This site, on a bacterial DUF1871 domain-containing protein, asks a binder to satisfy two kinds of chemistry at once. Acidic and other polar side chains need hydrogen-bond partners if they are to give up their water, while nearby methionines, leucines and tyrosines offer nonpolar surface to be covered.

The target sequence is MANVEAVQAILRRWDPMDLAPGEFAPADEYDSYAPQIVSLVAQGCSVEQIFDHLQRLRSGMVCMRENPKHDKEIAGEIIATLRGDLGMDFNPSVSQ

The starting binder is a nanobody with the sequence EVQLVESGGGLVQAGGSLRLSCVASGITIKNNPMAWYRQPPGNERDWVATIMISSTYYADSVKGRFTVSRDNAKNTLYLQMNSLEPEDTATYYCWDELNFIWGQGTLVTVSS

All structures and binding outcomes here come from a prediction model, and none is measured in an assay. Numbering runs sequentially along each chain, without an antibody scheme. Mutations are always in the binder, and each mutant is made from and compared with the incumbent, the best design so far.

At the outset, the binder's CDR1 loop meets target Ser32 and Tyr33. CDR2 lies against target Met17, Leu19 and Asp28 to Tyr30, while CDR3 reaches target Tyr33 and the helix bearing Arg56, Leu57 and Gly60.

Mutant 1, Pro33Arg+Leu98Tyr+Phe100Trp, is predicted to diminish binding greatly. Binder Pro33 and Leu98 both rest on target Tyr33, and binder Phe100 covers target His53, Arg56 and Leu57. All the replacements are larger, so crowding is plausible, but the mutant has no reliable docked position in which to check.

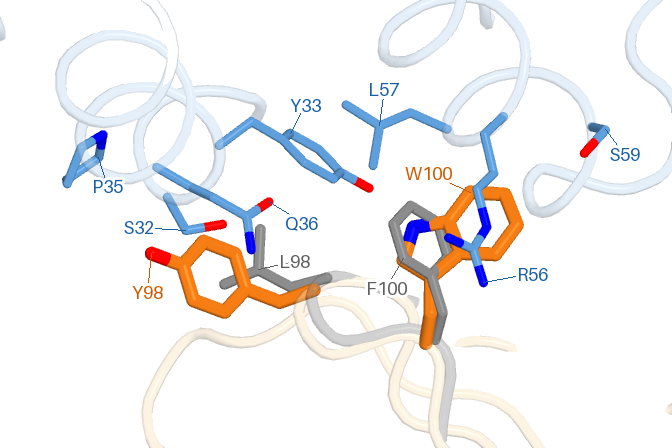
Phe100Trp and Leu98Tyr are overlaid on the earlier pose near target Tyr33, Gln36 and Arg56, with old side chains gray, new ones orange and target residues blue. Each close-up shows one of several predicted models, with close polar atoms joined by dashes; the text goes by what most predictions agree on, which may be fewer bonds.

Mutant 2, Ser54Glu+Ser55Asp+Leu98Asn, badly underperforms in silico. It places carboxylates beside target Asp28 and Glu29, where binder Ser55 supplies a hydrogen bond, and makes the leucine on target Tyr33 polar. Either repulsion or lost packing could explain why no dependable complex emerges.

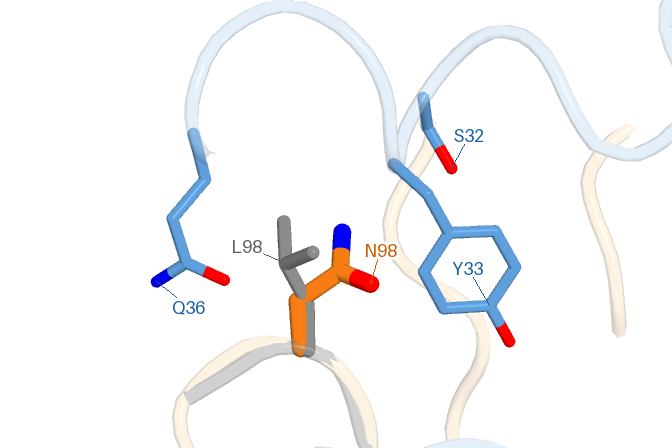
Leu98Asn is superimposed on the earlier pose beside target Ser32, Tyr33 and Gln36.

With mutant 3, Ile53Tyr+Ser55Ala+Glu97Gln, computed binding goes up. In CDR2, Tyr53 extends the isoleucine's contact with target Asp28 to Glu29. The backbones of binder Tyr53 and Ala55 hydrogen-bond to that glutamate, as does binder Ser54. In CDR3, Glu97 merely lies against target Gly60, whereas Gln97 also hydrogen-bonds to target Tyr33 and the Leu57 backbone. An amide can donate to a backbone carbonyl, which a carboxylate cannot. The credit cannot be divided among the mutations, and all are carried into the new incumbent.

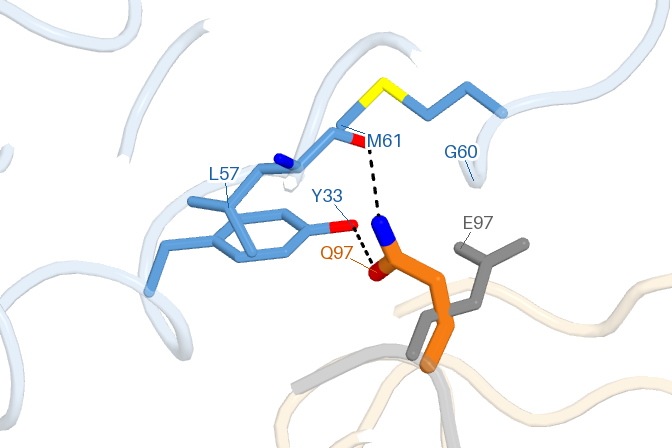
Glu97Gln is shown among target Tyr33, Leu57, Gly60 and Met61.

Predicted binding is weaker for mutant 4, Phe100Ile. The phenylalanine touches target Arg56 and Leu57, but isoleucine reaches only Arg56, and binder Trp95 loses its packing against target Gly60. Branching close to the backbone may suit this part of CDR3 poorly.

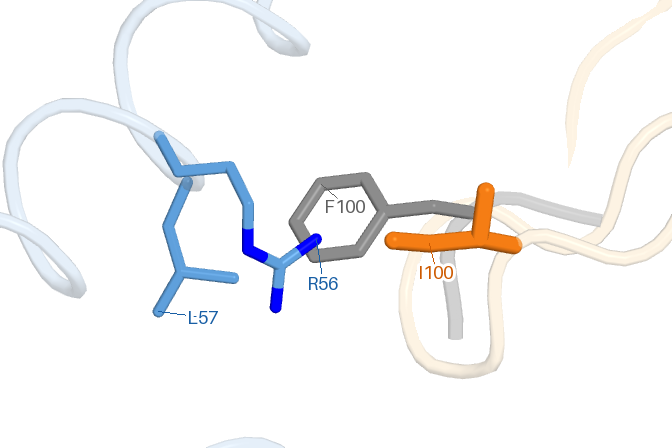
Phe100Ile is shown beside target Arg56 and Leu57.

In mutant 5, Tyr57Arg, computed binding goes down sharply. The CDR2 tyrosine lies on target Met17 and Leu19, and with arginine the binder finds no convincing placement. A flexible, charged side chain is probably a poor substitute for a ring on this nonpolar patch.

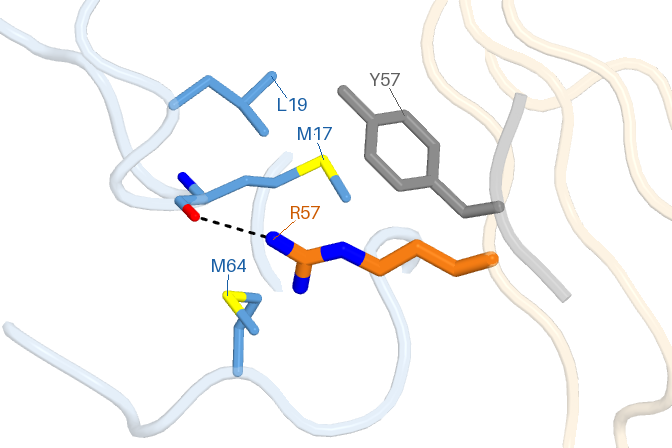
Tyr57Arg is shown near target Met17, Leu19 and Met64.

Mutant 6, Asn31Ala+Asn32Leu+Pro33His, is predicted to bind far more weakly. In the incumbent's CDR1, Asn31 makes a backbone hydrogen bond to target Ser32, Asn32 only grazes that serine, and Pro33 sits on target Tyr33. The mutant's docking is uncertain. Losing the rigid proline may reshape the loop, though its part is not isolated.

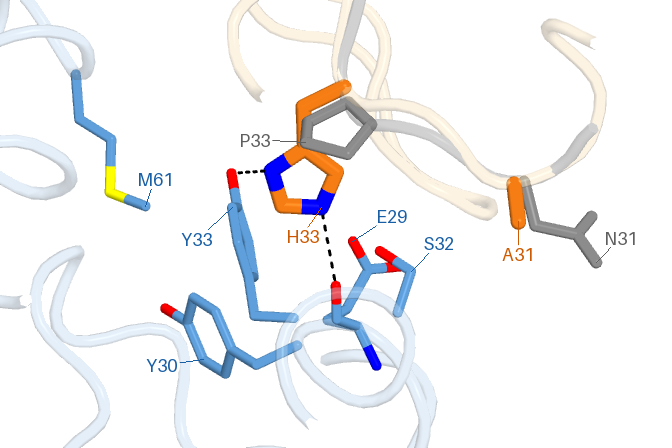
Pro33His and Asn31Ala are shown near target Glu29, Tyr30, Ser32 and Tyr33.

Mutant 7, Gln97Val, underperforms in silico by a wide margin and yields no trustworthy complex. Valine is short and nonpolar, so it cannot reproduce the glutamine's hydrogen bonds to target Tyr33 and the Leu57 backbone. This single mutation suggests that those bonds matter.

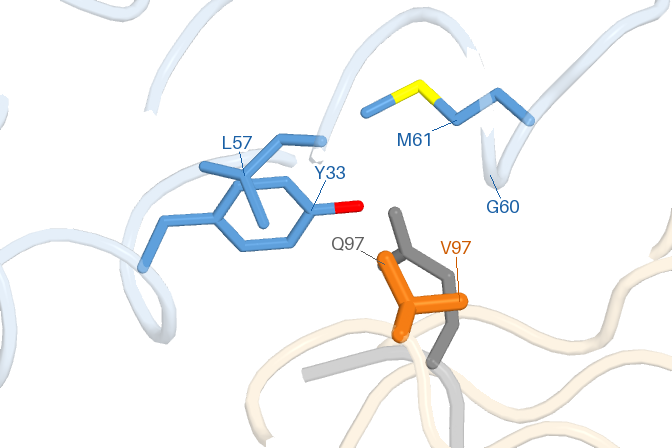
Gln97Val is shown with target Tyr33, Leu57, Gly60 and Met61.

Mutant 8, Tyr53Pro, is predicted to diminish binding. Proline makes only glancing contact with target Asp28 and Glu29, where tyrosine packs, and it has no backbone NH to donate to Glu29. Binder Ser54 shifts its hydrogen bond from target Glu29 to Asp28, apparently without making up the loss.

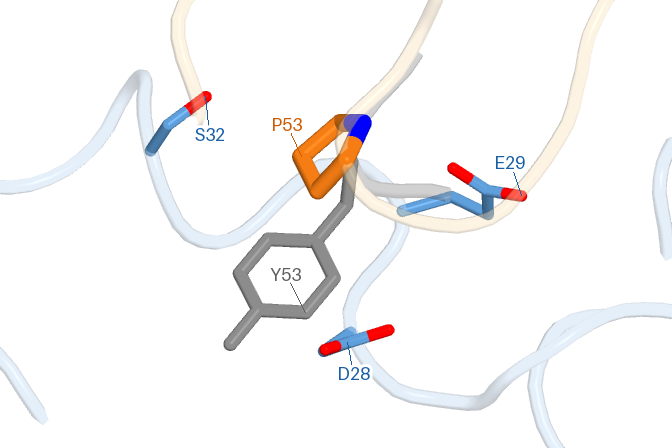
Tyr53Pro is shown beside target Asp28, Glu29 and Ser32.

For mutant 9, Tyr53Pro+Ala55Ser+Gln97Ala, predicted binding is much weaker, and no firm pose is found. The proline alone costs less, so the other mutations probably add to the damage. Ala97 is the likelier cause, since it cannot bond to target Tyr33 or Leu57 as the glutamine does.

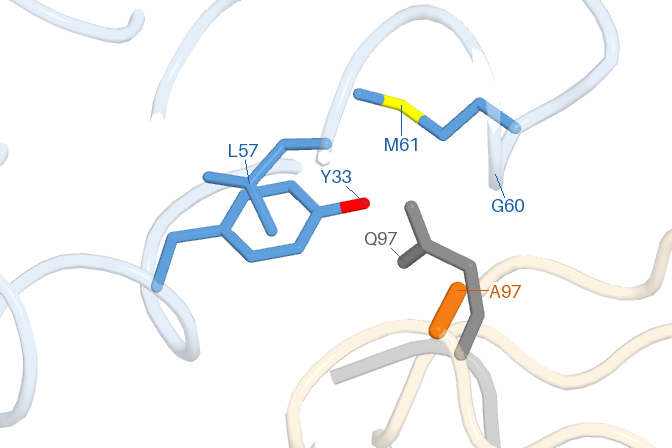
Gln97Ala is shown among target Tyr33, Leu57, Gly60 and Met61.

Computed binding also goes down for mutant 10, Tyr53Ser+Ala55Ser+Gln97His. Histidine preserves the hydrogen bonds to target Tyr33 and the Leu57 backbone. In CDR2, however, Ser53 only brushes target Asp28 and Glu29, and Ser55 makes no lasting contact, so both positions lose their backbone bonds to Glu29. The contacts point to CDR2 as the likelier source of the decline.

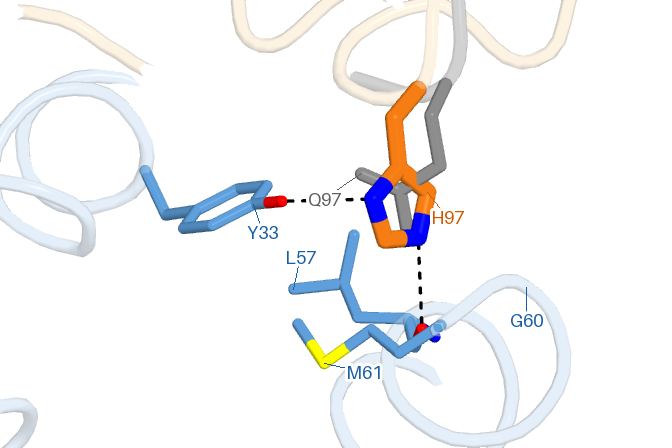
Gln97His is shown with target Tyr33, Leu57, Gly60 and Met61.

Mutant 11, Tyr53Arg+Leu98Tyr+Asn99Asp, falls far below the incumbent in silico. It removes the ring from target Asp28 and Glu29, enlarges the side chain on target Tyr33, and puts a charge where binder Asn99 skims target Gln36. Without a credible pose, these effects cannot be separated.

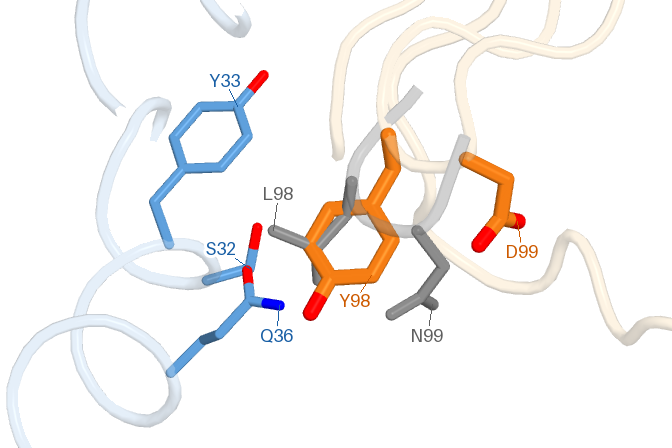
Leu98Tyr and Asn99Asp are shown near target Ser32, Tyr33 and Gln36.

Mutant 12, Phe100Leu, is predicted to boost binding greatly and becomes the incumbent. Like isoleucine, leucine keeps target Arg56 and gives up Leu57, so the local contacts do not explain their opposite outcomes. Changes also appear in CDR2: Tyr53 gains target Asp31, and Ser54 packs against target Pro26 and trades a bond to Glu29 for one to Asp28. Binder Met52 and Tyr57 lose contact with target Tyr33 and Met17, respectively. Leucine, which branches farther from the backbone, may let the whole nanobody settle more favorably.

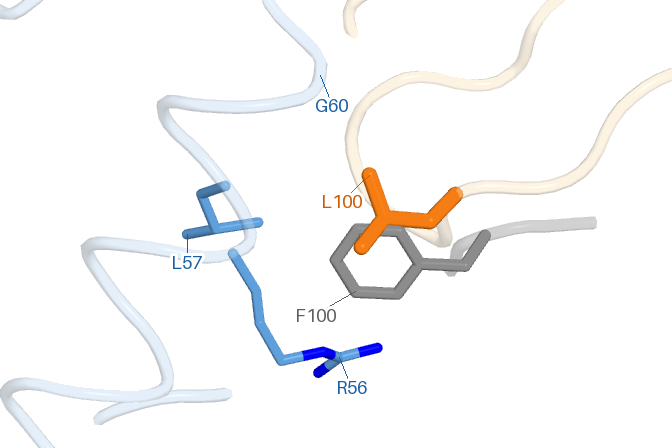
Phe100Leu is shown beside target Arg56, Leu57 and Gly60.

With mutant 13, Tyr53Arg+Ala55Met+Leu98Met, computed binding goes down steeply. Arg53 forms a salt bridge with target Asp28, Met55 adds packing on target Glu29, and Met98 extends to target Ser32. Yet position 53 loses target Asp31 and its backbone bond to Glu29, while binder Ser54 loses target Pro26 and Asp28, and binder Tyr57 its bond to Glu29. The new contacts seem not to repay the disturbance to CDR2.

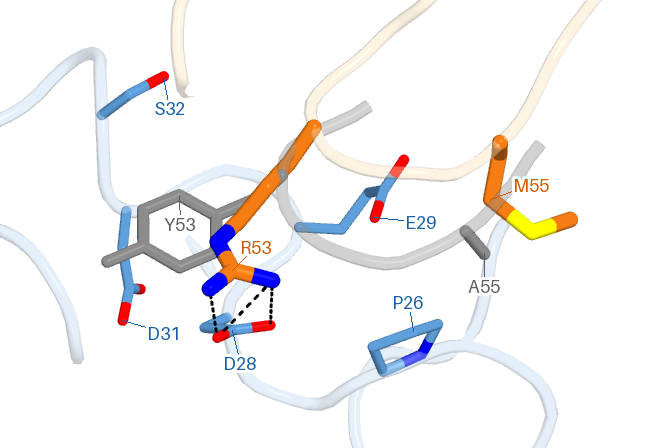
Tyr53Arg and Ala55Met are shown against target Pro26, Asp28, Glu29 and Asp31.

Mutant 14, Tyr53Arg+Gln97Tyr+Leu98Tyr, has far weaker predicted binding and no well-defined docking. Besides removing the CDR2 ring from the acidic residues, it replaces the bonded glutamine and its neighboring leucine with bulky rings, which may crowd target Tyr33.

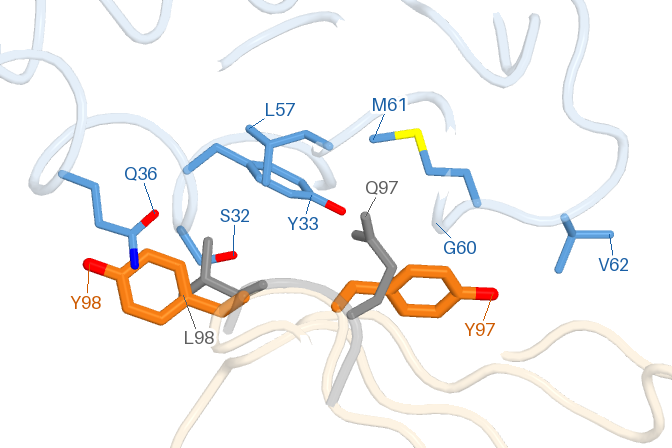
Leu98Tyr and Gln97Tyr are overlaid on the earlier pose near target Tyr33, Gln36, Leu57 and Gly60.

Mutant 15, Pro33Ile+Tyr53Asn+Ser54Asn, heavily underperforms in silico. It alters the proline on target Tyr33 together with the CDR2 pair that holds target Asp28 and Glu29. The complex is too uncertain to show which loss matters most.

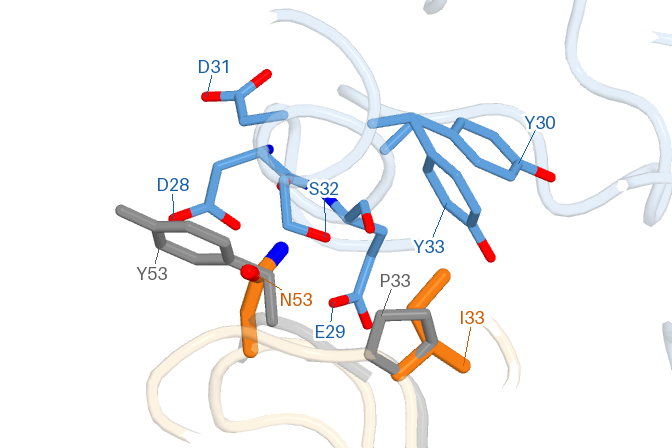
Tyr53Asn and Pro33Ile are superimposed on the earlier pose near target Asp28, Glu29, Asp31 and Tyr33.

Mutant 16, Ser54Lys, is predicted to diminish binding substantially. Lysine turns the serine's hydrogen bond with target Asp28 into a salt bridge and keeps the backbone bond to Glu29. Its neighbors suffer, however: binder Tyr53 loses target Asp31, binder Ala55 loses target Pro26, and binder Tyr57 loses its bond to target Glu29. The long side chain probably displaces the loop, so complementary charge alone is not enough.

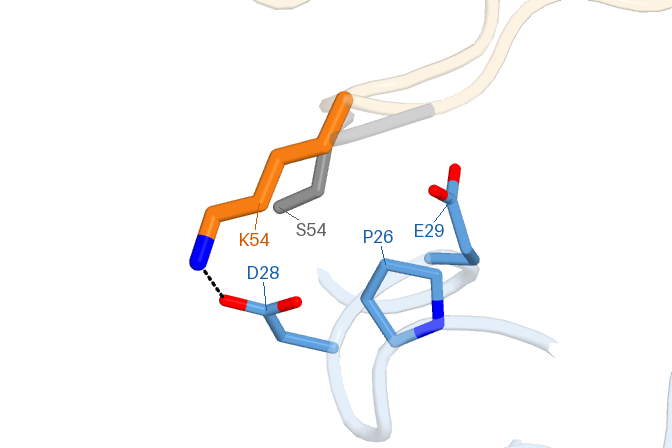
Ser54Lys is shown beside target Pro26, Asp28 and Glu29.

Predicted binding is far weaker for mutant 17, Tyr53Pro+Gln97Asp+Leu100Phe. Pro53 retains only packing against target Glu29. Asp97 still bonds to target Tyr33 but not to the Leu57 backbone, consistent with its lack of a donor. Phe100 regains target His53 and Leu57, and the binder's framework Tyr37 bonds to the target backbone at Ser59 and Gly60. These additions do not rescue the design, and the comparisons in mutants 8 and 12 already count against Pro53 and Phe100.

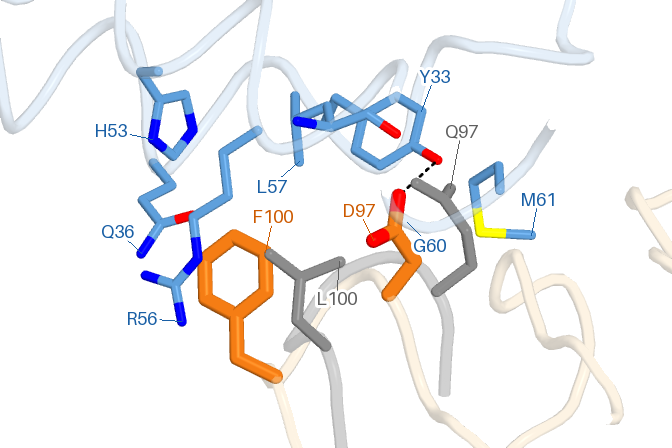
Gln97Asp and Leu100Phe are shown among target Tyr33, His53, Arg56, Leu57 and Gly60.

The best design overall is mutant 12, which carries Ile53Tyr+Ser55Ala+Glu97Gln+Phe100Leu. It far outperforms the starting nanobody in silico, although its predicted interface is only moderately confident.

Its sequence is EVQLVESGGGLVQAGGSLRLSCVASGITIKNNPMAWYRQPPGNERDWVATIMYSATYYADSVKGRFTVSRDNAKNTLYLQMNSLEPEDTATYYCWDQLNLIWGQGTLVTVSS

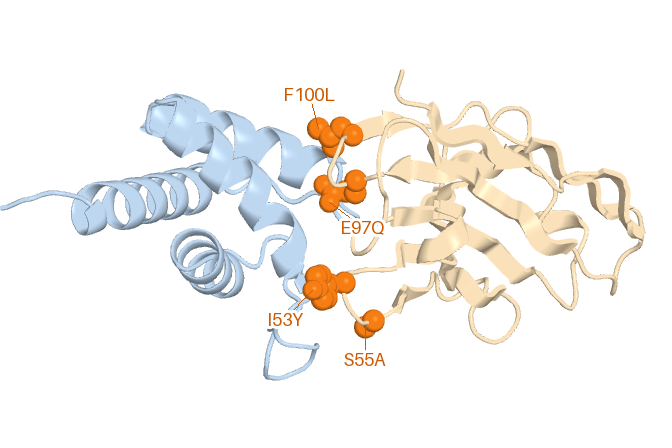
The final complex is shown with the target pale blue, the binder pale orange and the side chains that differ from the start as orange spheres.

On the target's acidic stretch, the predictions favor a neutral CDR2 whose backbone hydrogen-bonds to Glu29. Binder Tyr53 lies across target Asp28, Glu29 and Asp31, followed by a small Ser54 that bonds to Asp28 and a small Ala55. Binder Tyr57 covers target Leu19 and also bonds to Glu29. In CDR3, they favor a neutral hydrogen-bond donor at position 97, best represented by glutamine, joining target Tyr33 to the Leu57 backbone. At position 100, beside target Arg56, leucine is preferred to phenylalanine or isoleucine.

Binder Pro33 and Leu98 on target Tyr33 are worth keeping, though they are changed only in combinations. Binder Met52 on target Met17 and Tyr30, Trp47 on target Val62 and Trp95 on target Gly60 contribute packing but remain untested. The predictions argue against proline at binder position 53, a short nonpolar residue at 97, extra bulk around target Tyr33, and charged side chains in CDR2, even those that form a salt bridge.